The target was UDP-glucuronate decarboxylase from Chloroflexota.

Target sequence: MAKAIDEHLAFIYHERGLPVSIIRYFNSYGPRLDPRGYGSVVAKFISQALEGKPLTVLSDGQQTRCFTYIDDTIEGSILAATLKEGEGQSFNIGNNRETTILELAEKIRELTGSSSEIVHLSYADAYGSGFEETRRRVPDVTKAERLLGFRARVPLEEGLQRTLAWFKGANHAH

Starting nanobody, numbered sequentially along the chain: QVQLQESGGGLVQPGGSLRLSCAASGTISSLDRMGWYRQAPGKERELVASISYTGLTYYAESVEGRFTISRDNVKNTLYLQMNSLKPEDTAMYYCRDRYTGSWGQGTQVTVSS

Predicted structure:
């Protein structure tokens, strides 16, 4: 499992043979999340809520992340790959709005209509002693706004609603 | 290549409106990567508004709610509707093909009492 920070690098070769663009993604979520809950805290909470299991929040849940709906990640990536301003540049593509892990759990429970409990686990119970967790990660997205005219636009509630609709659709059937 | 010609600038009082036009020659898909920039005296050019290949618009915070970017694919023309103009909107306004990096010649907008 990622260390609660879901960062990825992508290399984009520009169509005009110019230098590659480098993109860092932050906590992307959306359709095609692992339905078993692996790979992200969003997937974990959705799986737990839909199964009626407790939503397991690490520590006090006051740590924050910036969650980026996949459509925004894709849009920012395409702008970086196709605009002249993206050539030879690196960008952070993501939302810069902080959400606590507890807020995320509460919202997912609400949107799924689940009666699951929210329970708190120590890091020792979850990962063993010696594990440390990043309390806060907020990407600096001003370069993408300035050069690409890109802002992540899908609010968390809307992105979660779209993600849940995918989970309930025909291509999620067993 | 895309050739760009701006028009519609002028002198206007604060609170007034102007509509800028950018006539483009080129494929229709290049209009999806067009933007309006401006350069005030002594300042760098800044992106004011753009439209993405998916139709998503961007506006700089300083103009959001007052300016509207739009396009007419039949006329190959990009527009910038500028409402509630302020003295700080005074600048040379340029359209740009953001895919090729080509610039227009610019059109002056002056907002003064």
């Amino acid at each position: 499992m990622a260390k609660a920070i879901d960062e990825h690098l992508a290399f984009i070769y520009h169509e005009r043979g110019l230098p590659v663009s480098i993109i860092r993604y932050f906590n992307s979520y959306g359709p095609r999340l692992d339905p078993r809950g692996y790979g992200s805290v969003v997937a974990k909470f959705i799986s737990q809520a839909l199964e009626g299991k407790p939503l397991t929040v690490l520590s006090d849940g006051q740590q924050t992340r910036c969650f980026t709906y996949i459509d925004d990640t894709i849009e920012g990536s395409i702008l970086a790959a196709t605009l002249k301003e993206g050539e030879g540049q690196s960008f952070n593509i993501g939302n810069n709005r902080e959400t606590t892990i507890l807020e995320l759990a509460e919202k997912i429970r609400e949107l799924t209509g689940s009666s699951s409990e929210i329970v708190h686990l120590s890091y020792a119970d979850a990962y063993g002693s010696g594990f440390e967790e990043t309390r806060r990660r907020v990407p600096d997205v001003t370069k993408a706004e300035r050069l690409l005219g890109f802002r992540a636009r899908v609010p968390l509630e809307e992105g979660l609603q779209r993600t849940l609709a995918w989970f309930k659709g025909a291509n999620h059937a067993h | 290549q895309v050739q760009l010609q701006e028009s519609g600038g002028g002198l206007v009082q604060p609170g007034g409106s102007l509509r800028l036009s950018c006539a483009a020659s080129g494929t229709i898909s290049s209009l999806d990567r067009m933007g309006w920039y401006r350069q005030a005296p002594g300042k760098e050019r800044e992106l004011v508004a753009s439209i993405s290949y998916t139709g998503l618009t961007y506006y700089a915070e300083s103009v959001e709610g007052r300016f509207t970017i739009s396009r007419d694919n039949v006329k190959n023309t990009l527009y910038l509707q500028m409402n509630s103009l302020k003295p700080e909107d005074t600048a040379m306004y340029y359209c740009r093909d953001r895919y090729t990096g080509s610039w227009g010649q610019g059109t002056q907008v002056t907002v003064s009492s």

All structures and binding changes described here were computed predictions, not experimental observations.

## Trial 1: Y58V and G101D

The binder's Tyr58, in CDR2, lay against the target's Glu145, Gly149 and Arg151, while Gly101 in CDR3 only grazed the target's Lys84. Replacing both was predicted to be harmful, and the starting sequence remained the working design. The variant had no reliable pose. Valine may have been too small to cover the tyrosine's patch, but the aspartate could also have been responsible.

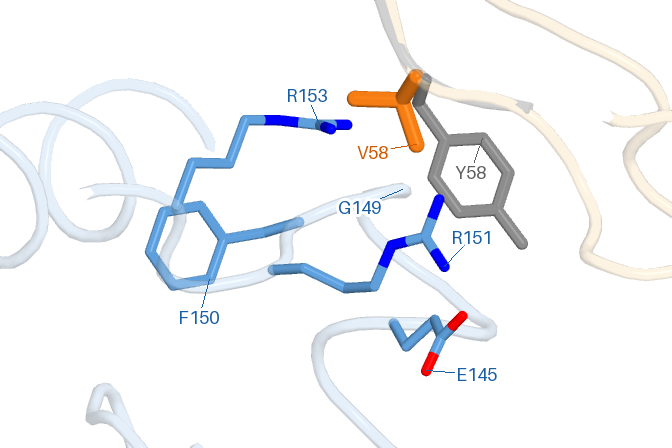
Y58V overlaid on the earlier pose near target Glu145, Gly149 and Arg151, with the old side chain gray, the new one orange and target residues blue. In every panel, a dashed line is a polar contact in that particular model; the text follows the consensus of the predictions, so the two can differ.

## Trial 2: R98M

Arg98 in CDR3 rested on the target's Leu83, made a backbone-to-backbone hydrogen bond with Lys84, and hydrogen-bonded to the backbone of Leu147 and Leu148. Methionine here was predicted to weaken binding and was dropped. No dependable pose emerged. Methionine cannot donate side-chain hydrogen bonds, which this version of the loop probably needed.

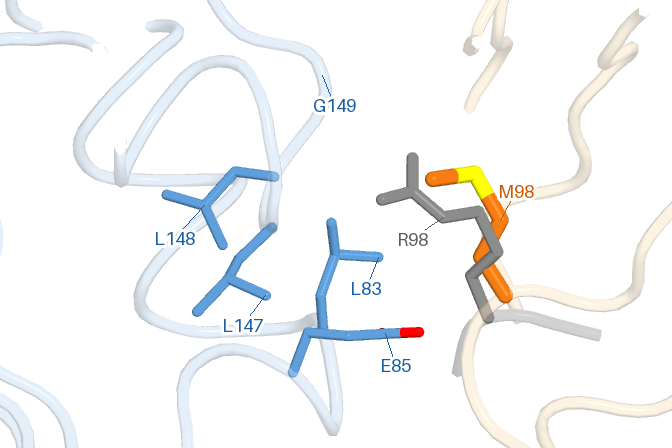
R98M beside target Leu83, Glu85, Leu147 and Leu148.

## Trial 3: Y53I and T54F

In CDR2, Tyr53 packed against the target's Ile78 and Thr54 hydrogen-bonded to Glu75. The pair of substitutions was predicted to be helpful and entered the working design. Ile53 kept the contact with Ile78, and Phe54 lay across both Glu75 and Ile78. Covering more of this helix with nonpolar side chains plausibly outweighed the lost hydrogen bond, though neither substitution was tested alone.

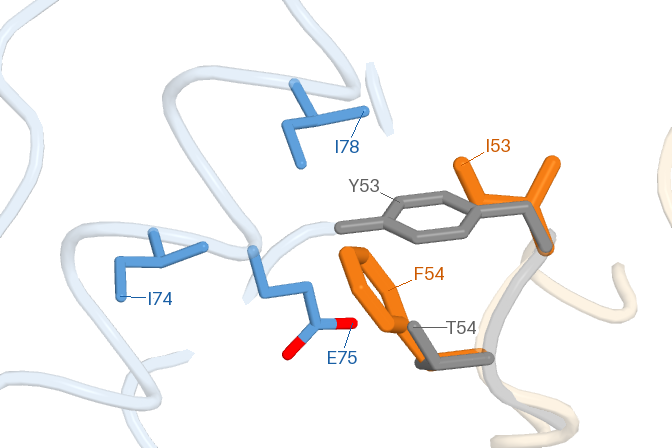
Y53I and T54F beside target Ile74, Glu75 and Ile78.

## Trial 4: L56T

Leu56 in CDR2 leaned on the target's Arg153. Threonine was predicted to strengthen binding and was carried forward. It still touched Arg153, and also packed against Glu75 and hydrogen-bonded to it. Its hydroxyl may have replaced the partner that Glu75 had lost at binder position 54.

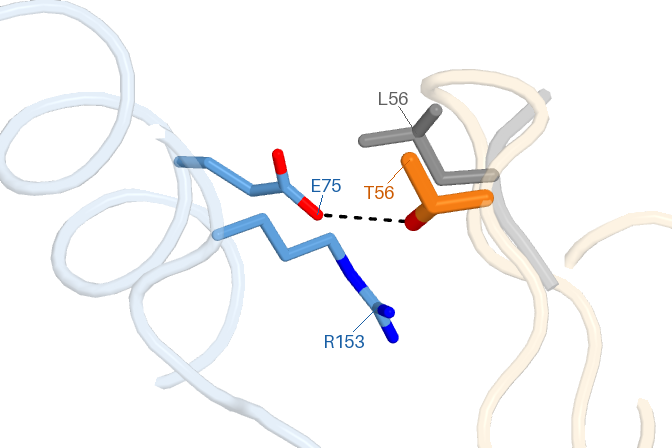
L56T with target Glu75 and Arg153.

## Trial 5: R98M

In the updated working design, Arg98 retained its contacts with the target's Leu83, Lys84, Leu147 and Leu148 and also formed a salt bridge with Glu85. This time methionine was predicted to be very harmful, and it was rejected. The variant could not be placed with confidence, suggesting that the revised CDR2 did not make up for losing arginine's polar contacts.

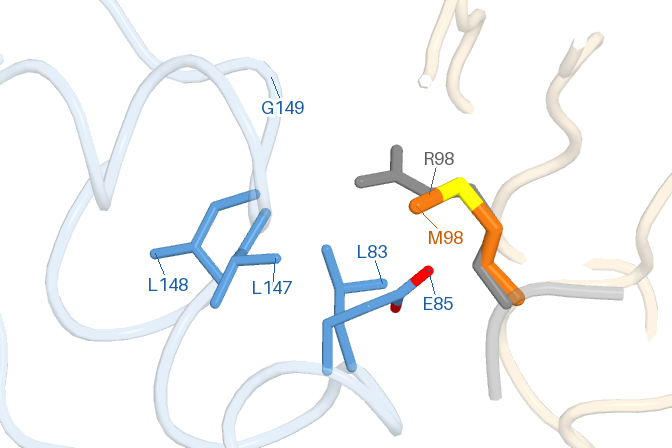
R98M overlaid on the earlier pose near target Leu83, Glu85, Leu147 and Leu148.

## Trial 6: S50N and R96K

Ser50 in CDR2 only brushed the target's Gly149, and Arg96 in CDR3 formed a salt bridge with Glu85. Together the substitutions were predicted to weaken binding greatly, so neither was kept. The pose became uncertain. Lysine preserves the charge but lacks arginine's reach and forked hydrogen-bonding group; alternatively, asparagine may have crowded the interface.

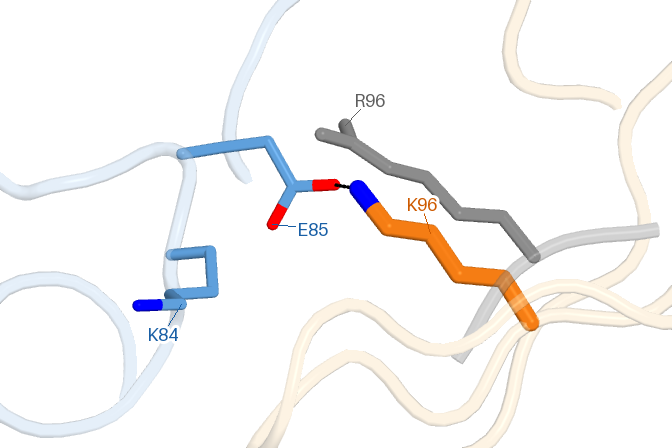
R96K next to target Lys84 and Glu85.

## Trial 7: R98G

Glycine removed the whole Arg98 side chain, which had reached the target's Leu83, Glu85 and the backbone of Leu147 and Leu148. A large loss of binding was predicted, and the working design stayed unchanged. No credible pose was found. Glycine offered neither packing nor charge, and may also have loosened CDR3.

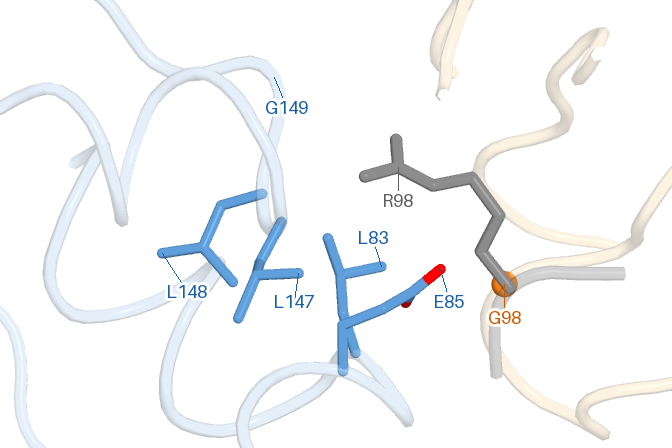
R98G overlaid on the earlier pose near target Leu83, Glu85, Leu147 and Leu148.

## Trial 8: Y58R

Arginine replaced the binder's Tyr58, whose ring sat on the target's Glu145, Gly149 and Arg151. The substitution was predicted to be very harmful and was discarded. Its pose was unreliable. Although arginine might have paired with Glu145, it removed the aromatic ring and put a positive charge near Arg151, probably a poor trade.

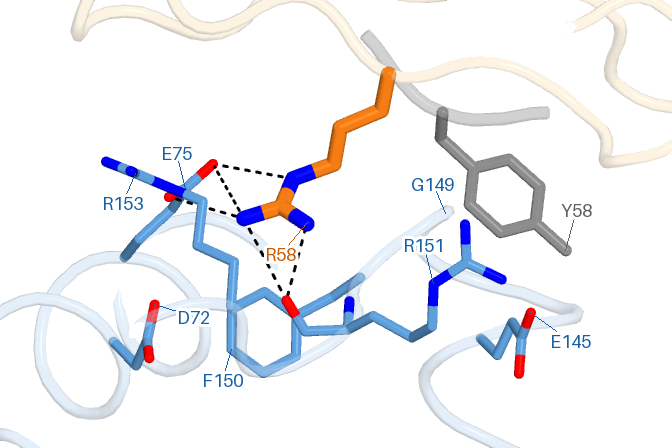
Y58R among target Glu145, Gly149, Arg151 and Arg153.

## Trial 9: F54S

The binder's Phe54 now covered the target's Glu75, Ile78 and Leu79. Serine was predicted to weaken binding sharply, so phenylalanine stayed. The variant had no well-defined pose. This single substitution suggested that the ring mattered, presumably because a small polar residue left the helix's hydrophobic side chains exposed.

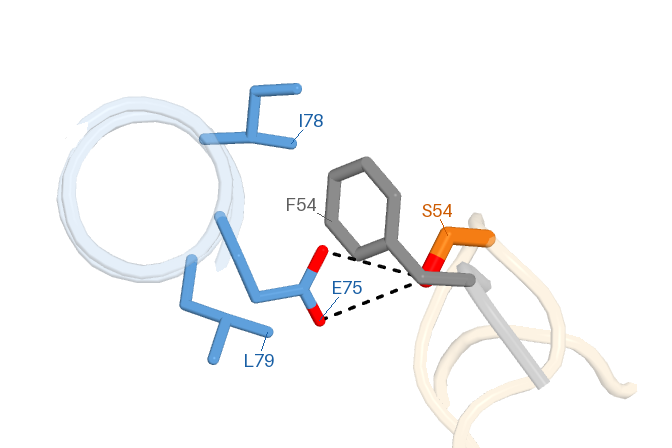
F54S facing target Glu75, Ile78 and Leu79.

## Trial 10: R98M and Y99R

Arg98 contacted the target's Leu83, Lys84, Glu85, Leu147 and Leu148, while its CDR3 neighbor Tyr99 packed on Thr82 and Leu83. Changing both was predicted to be helpful, and the variant became the working design.

Met98 kept the Leu83 packing and the backbone bond to Lys84 but lost arginine's other contacts. Arg99 formed a salt bridge with the target's Glu15 and its own backbone bond to Lys84. Elsewhere, the binder's Arg33 packed on Leu79 and Leu83, and Tyr58 hydrogen-bonded to Glu145, while Tyr37 lost its bond to Glu85 and Phe54 came away from Glu75 and Ile78. Since R98M alone had twice been predicted to be harmful, Arg99 apparently compensated, perhaps by giving the loop a different anchor. Y99R was never tested alone.

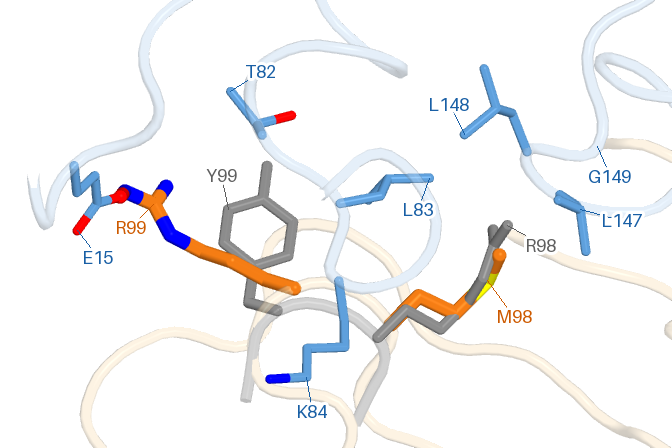
R98M and Y99R with target Glu15, Thr82, Leu83 and Lys84.

## Trial 11: D32L

Asp32 in CDR1 had no consistent contact with the target. Leucine was predicted to be harmful and was not retained. It made no lasting contact either, so the contacts did not explain the result.

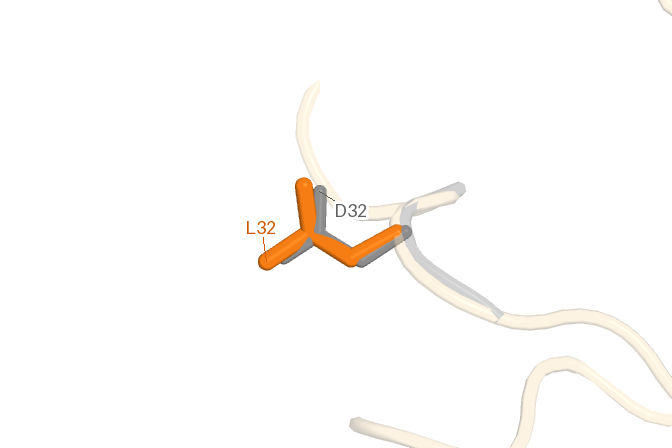
D32L, with no target residue close enough to be drawn.

## Trial 12: T100S

Thr100 in CDR3 made only glancing contact with the target's Lys84. Serine was predicted to be harmless but brought no clear gain, so the working design kept threonine. The contact remained marginal, suggesting that threonine's methyl group contributed little.

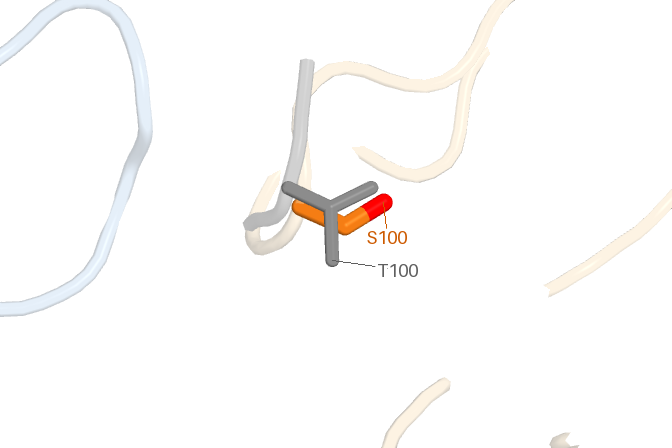
T100S, with no target residue near enough to appear.

## Trial 13: R33G

Arg33 in CDR1 rested against the target's Leu79 and Leu83. Glycine was predicted to strengthen binding and joined the working design. Gly33 had no stable target contact, but the binder's Ile53 gained contact with Leu79 and Phe54 returned to Glu75 and Ile78, while Tyr58 lost its hydrogen bond to Glu145. Removing a bulky, charged residue from a hydrophobic patch probably let CDR2 settle onto the helix.

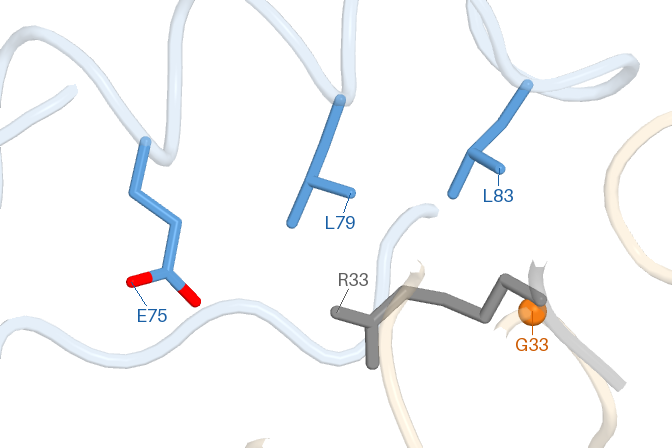
R33G near target Glu75, Leu79 and Leu83.

## Trial 14: F54G and T56I

The binder's Phe54 spanned the target's Glu75, Ile78 and Leu79, and Thr56 hydrogen-bonded to Glu75. The double substitution was predicted to weaken binding and was set aside. Gly54 made no persistent contact, and Ile56 packed on Glu75 and Arg153 without the hydrogen bond. Ile53 also left Leu79 and Arg99 lost its backbone bond to Lys84, although Tyr58 regained its bond to Glu145. Losing the ring, the hydroxyl or both could have accounted for the decline.

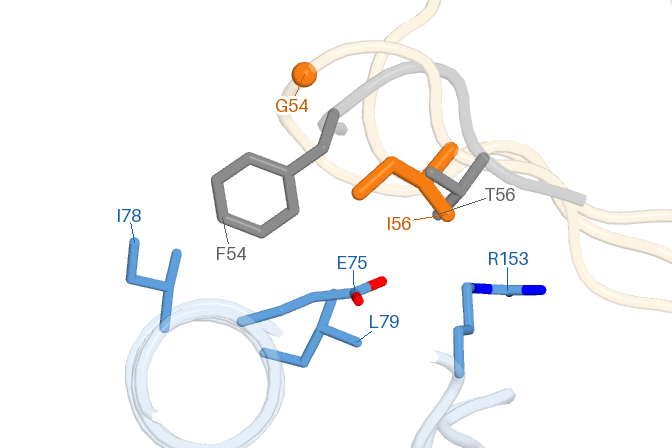
F54G and T56I with target Glu75, Ile78, Leu79 and Arg153.

## Trial 15: S50G and R96F

The binder's Ser50 lay at the edge of contact with the target's Gly149, while Arg96 packed against Glu85 and formed a salt bridge with it. This pair was predicted to be very harmful, leaving the working design as it was. No trustworthy pose resulted. Phenylalanine cannot form the salt bridge, a likely cause, but as in trial 6, position 50 changed too.

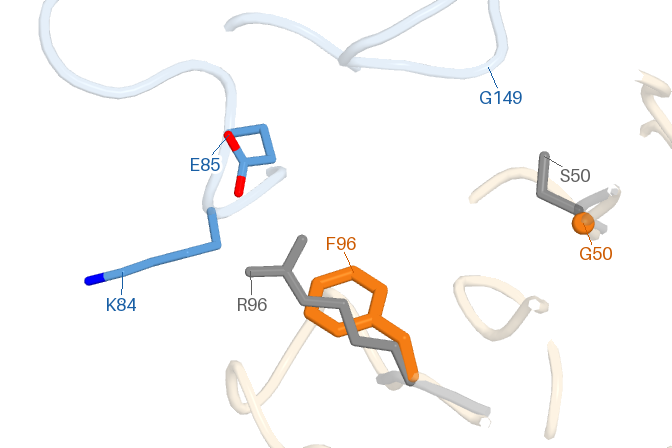
S50G and R96F overlaid on the earlier pose near target Lys84, Glu85 and Gly149.

## Trial 16: F54T and M98R

Both positions reverted to their starting residues. Phe54 had covered the target's Glu75, Ile78 and Leu79, and Met98 had packed on Leu83 and bonded to the Lys84 backbone. The reversions were predicted to weaken binding greatly and were not adopted.

Thr54 hydrogen-bonded to Glu75 and touched Ile78 but missed Leu79. Arg98 kept methionine's contacts and added a bond to the Leu148 backbone. The binder's Ser52 bonded to Glu75, Ile53 shifted from Leu79 to Ile78 and Thr82, Tyr58 left Arg151, and Arg96 stopped packing on Glu85. The new hydrogen bonds apparently could not offset the lost packing, though the two reversions' effects could not be separated.

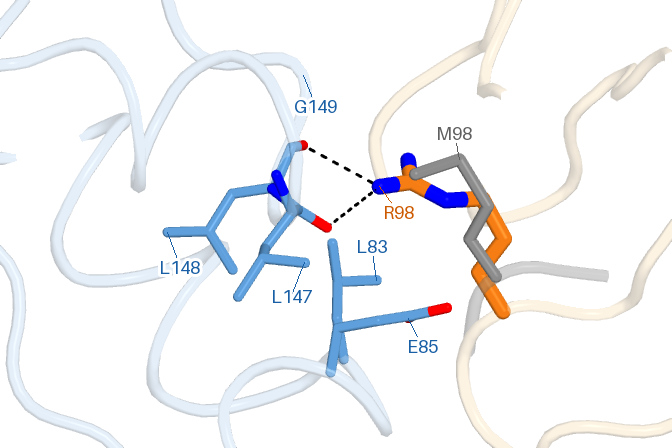
M98R beside target Leu83, Glu85, Leu147 and Leu148.

## Final design

The best design came from trial 13 and carried R33G, Y53I, T54F, L56T, R98M and Y99R. It was predicted to bind far better than the starting nanobody, with moderate confidence in the modelled interface.

Final sequence: QVQLQESGGGLVQPGGSLRLSCAASGTISSLDGMGWYRQAPGKERELVASISIFGTTYYAESVEGRFTISRDNVKNTLYLQMNSLKPEDTAMYYCRDMRTGSWGQGTQVTVSS

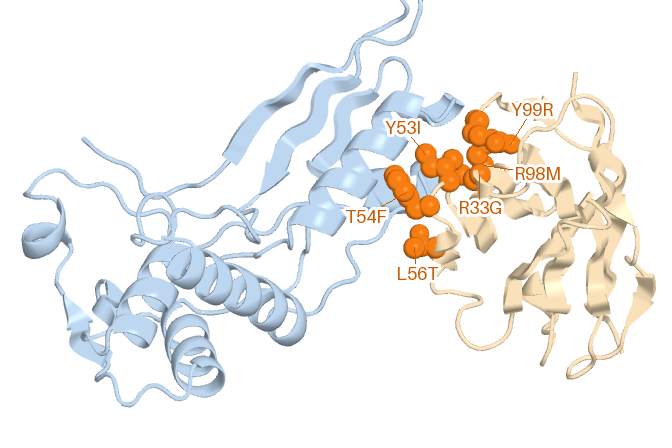
The final complex, with the target pale blue, the binder pale orange and the side chains that differ from the start as orange spheres.

## What the target wants from a binder

The predictions favored nonpolar cover for the target helix bearing Glu75, Ile78 and Leu79. That meant a large aromatic residue at binder position 54, accompanied by Ile53 and, in the later design, glycine at 33. A hydroxyl at 56 suited Glu75. Every variant with a small residue put in place of Phe54 fared worse.

Along the target's Glu145 to Arg153 stretch, they favored keeping the Tyr58 ring and avoiding arginine in its place. The binder's Thr57 and Tyr59 made backbone hydrogen bonds with Arg153 and Arg151 respectively, and its framework Glu64 formed a salt bridge with Arg151, though none of these three was varied.

In CDR3, they favored Arg96 opposite the target's Glu85, although it was only ever changed together with Ser50. Position 98 suited a long side chain over Leu83, and both 98 and 99 bonded to the Lys84 backbone. The predictions argued against removing Arg98 on its own: methionine was favored there only alongside Arg99.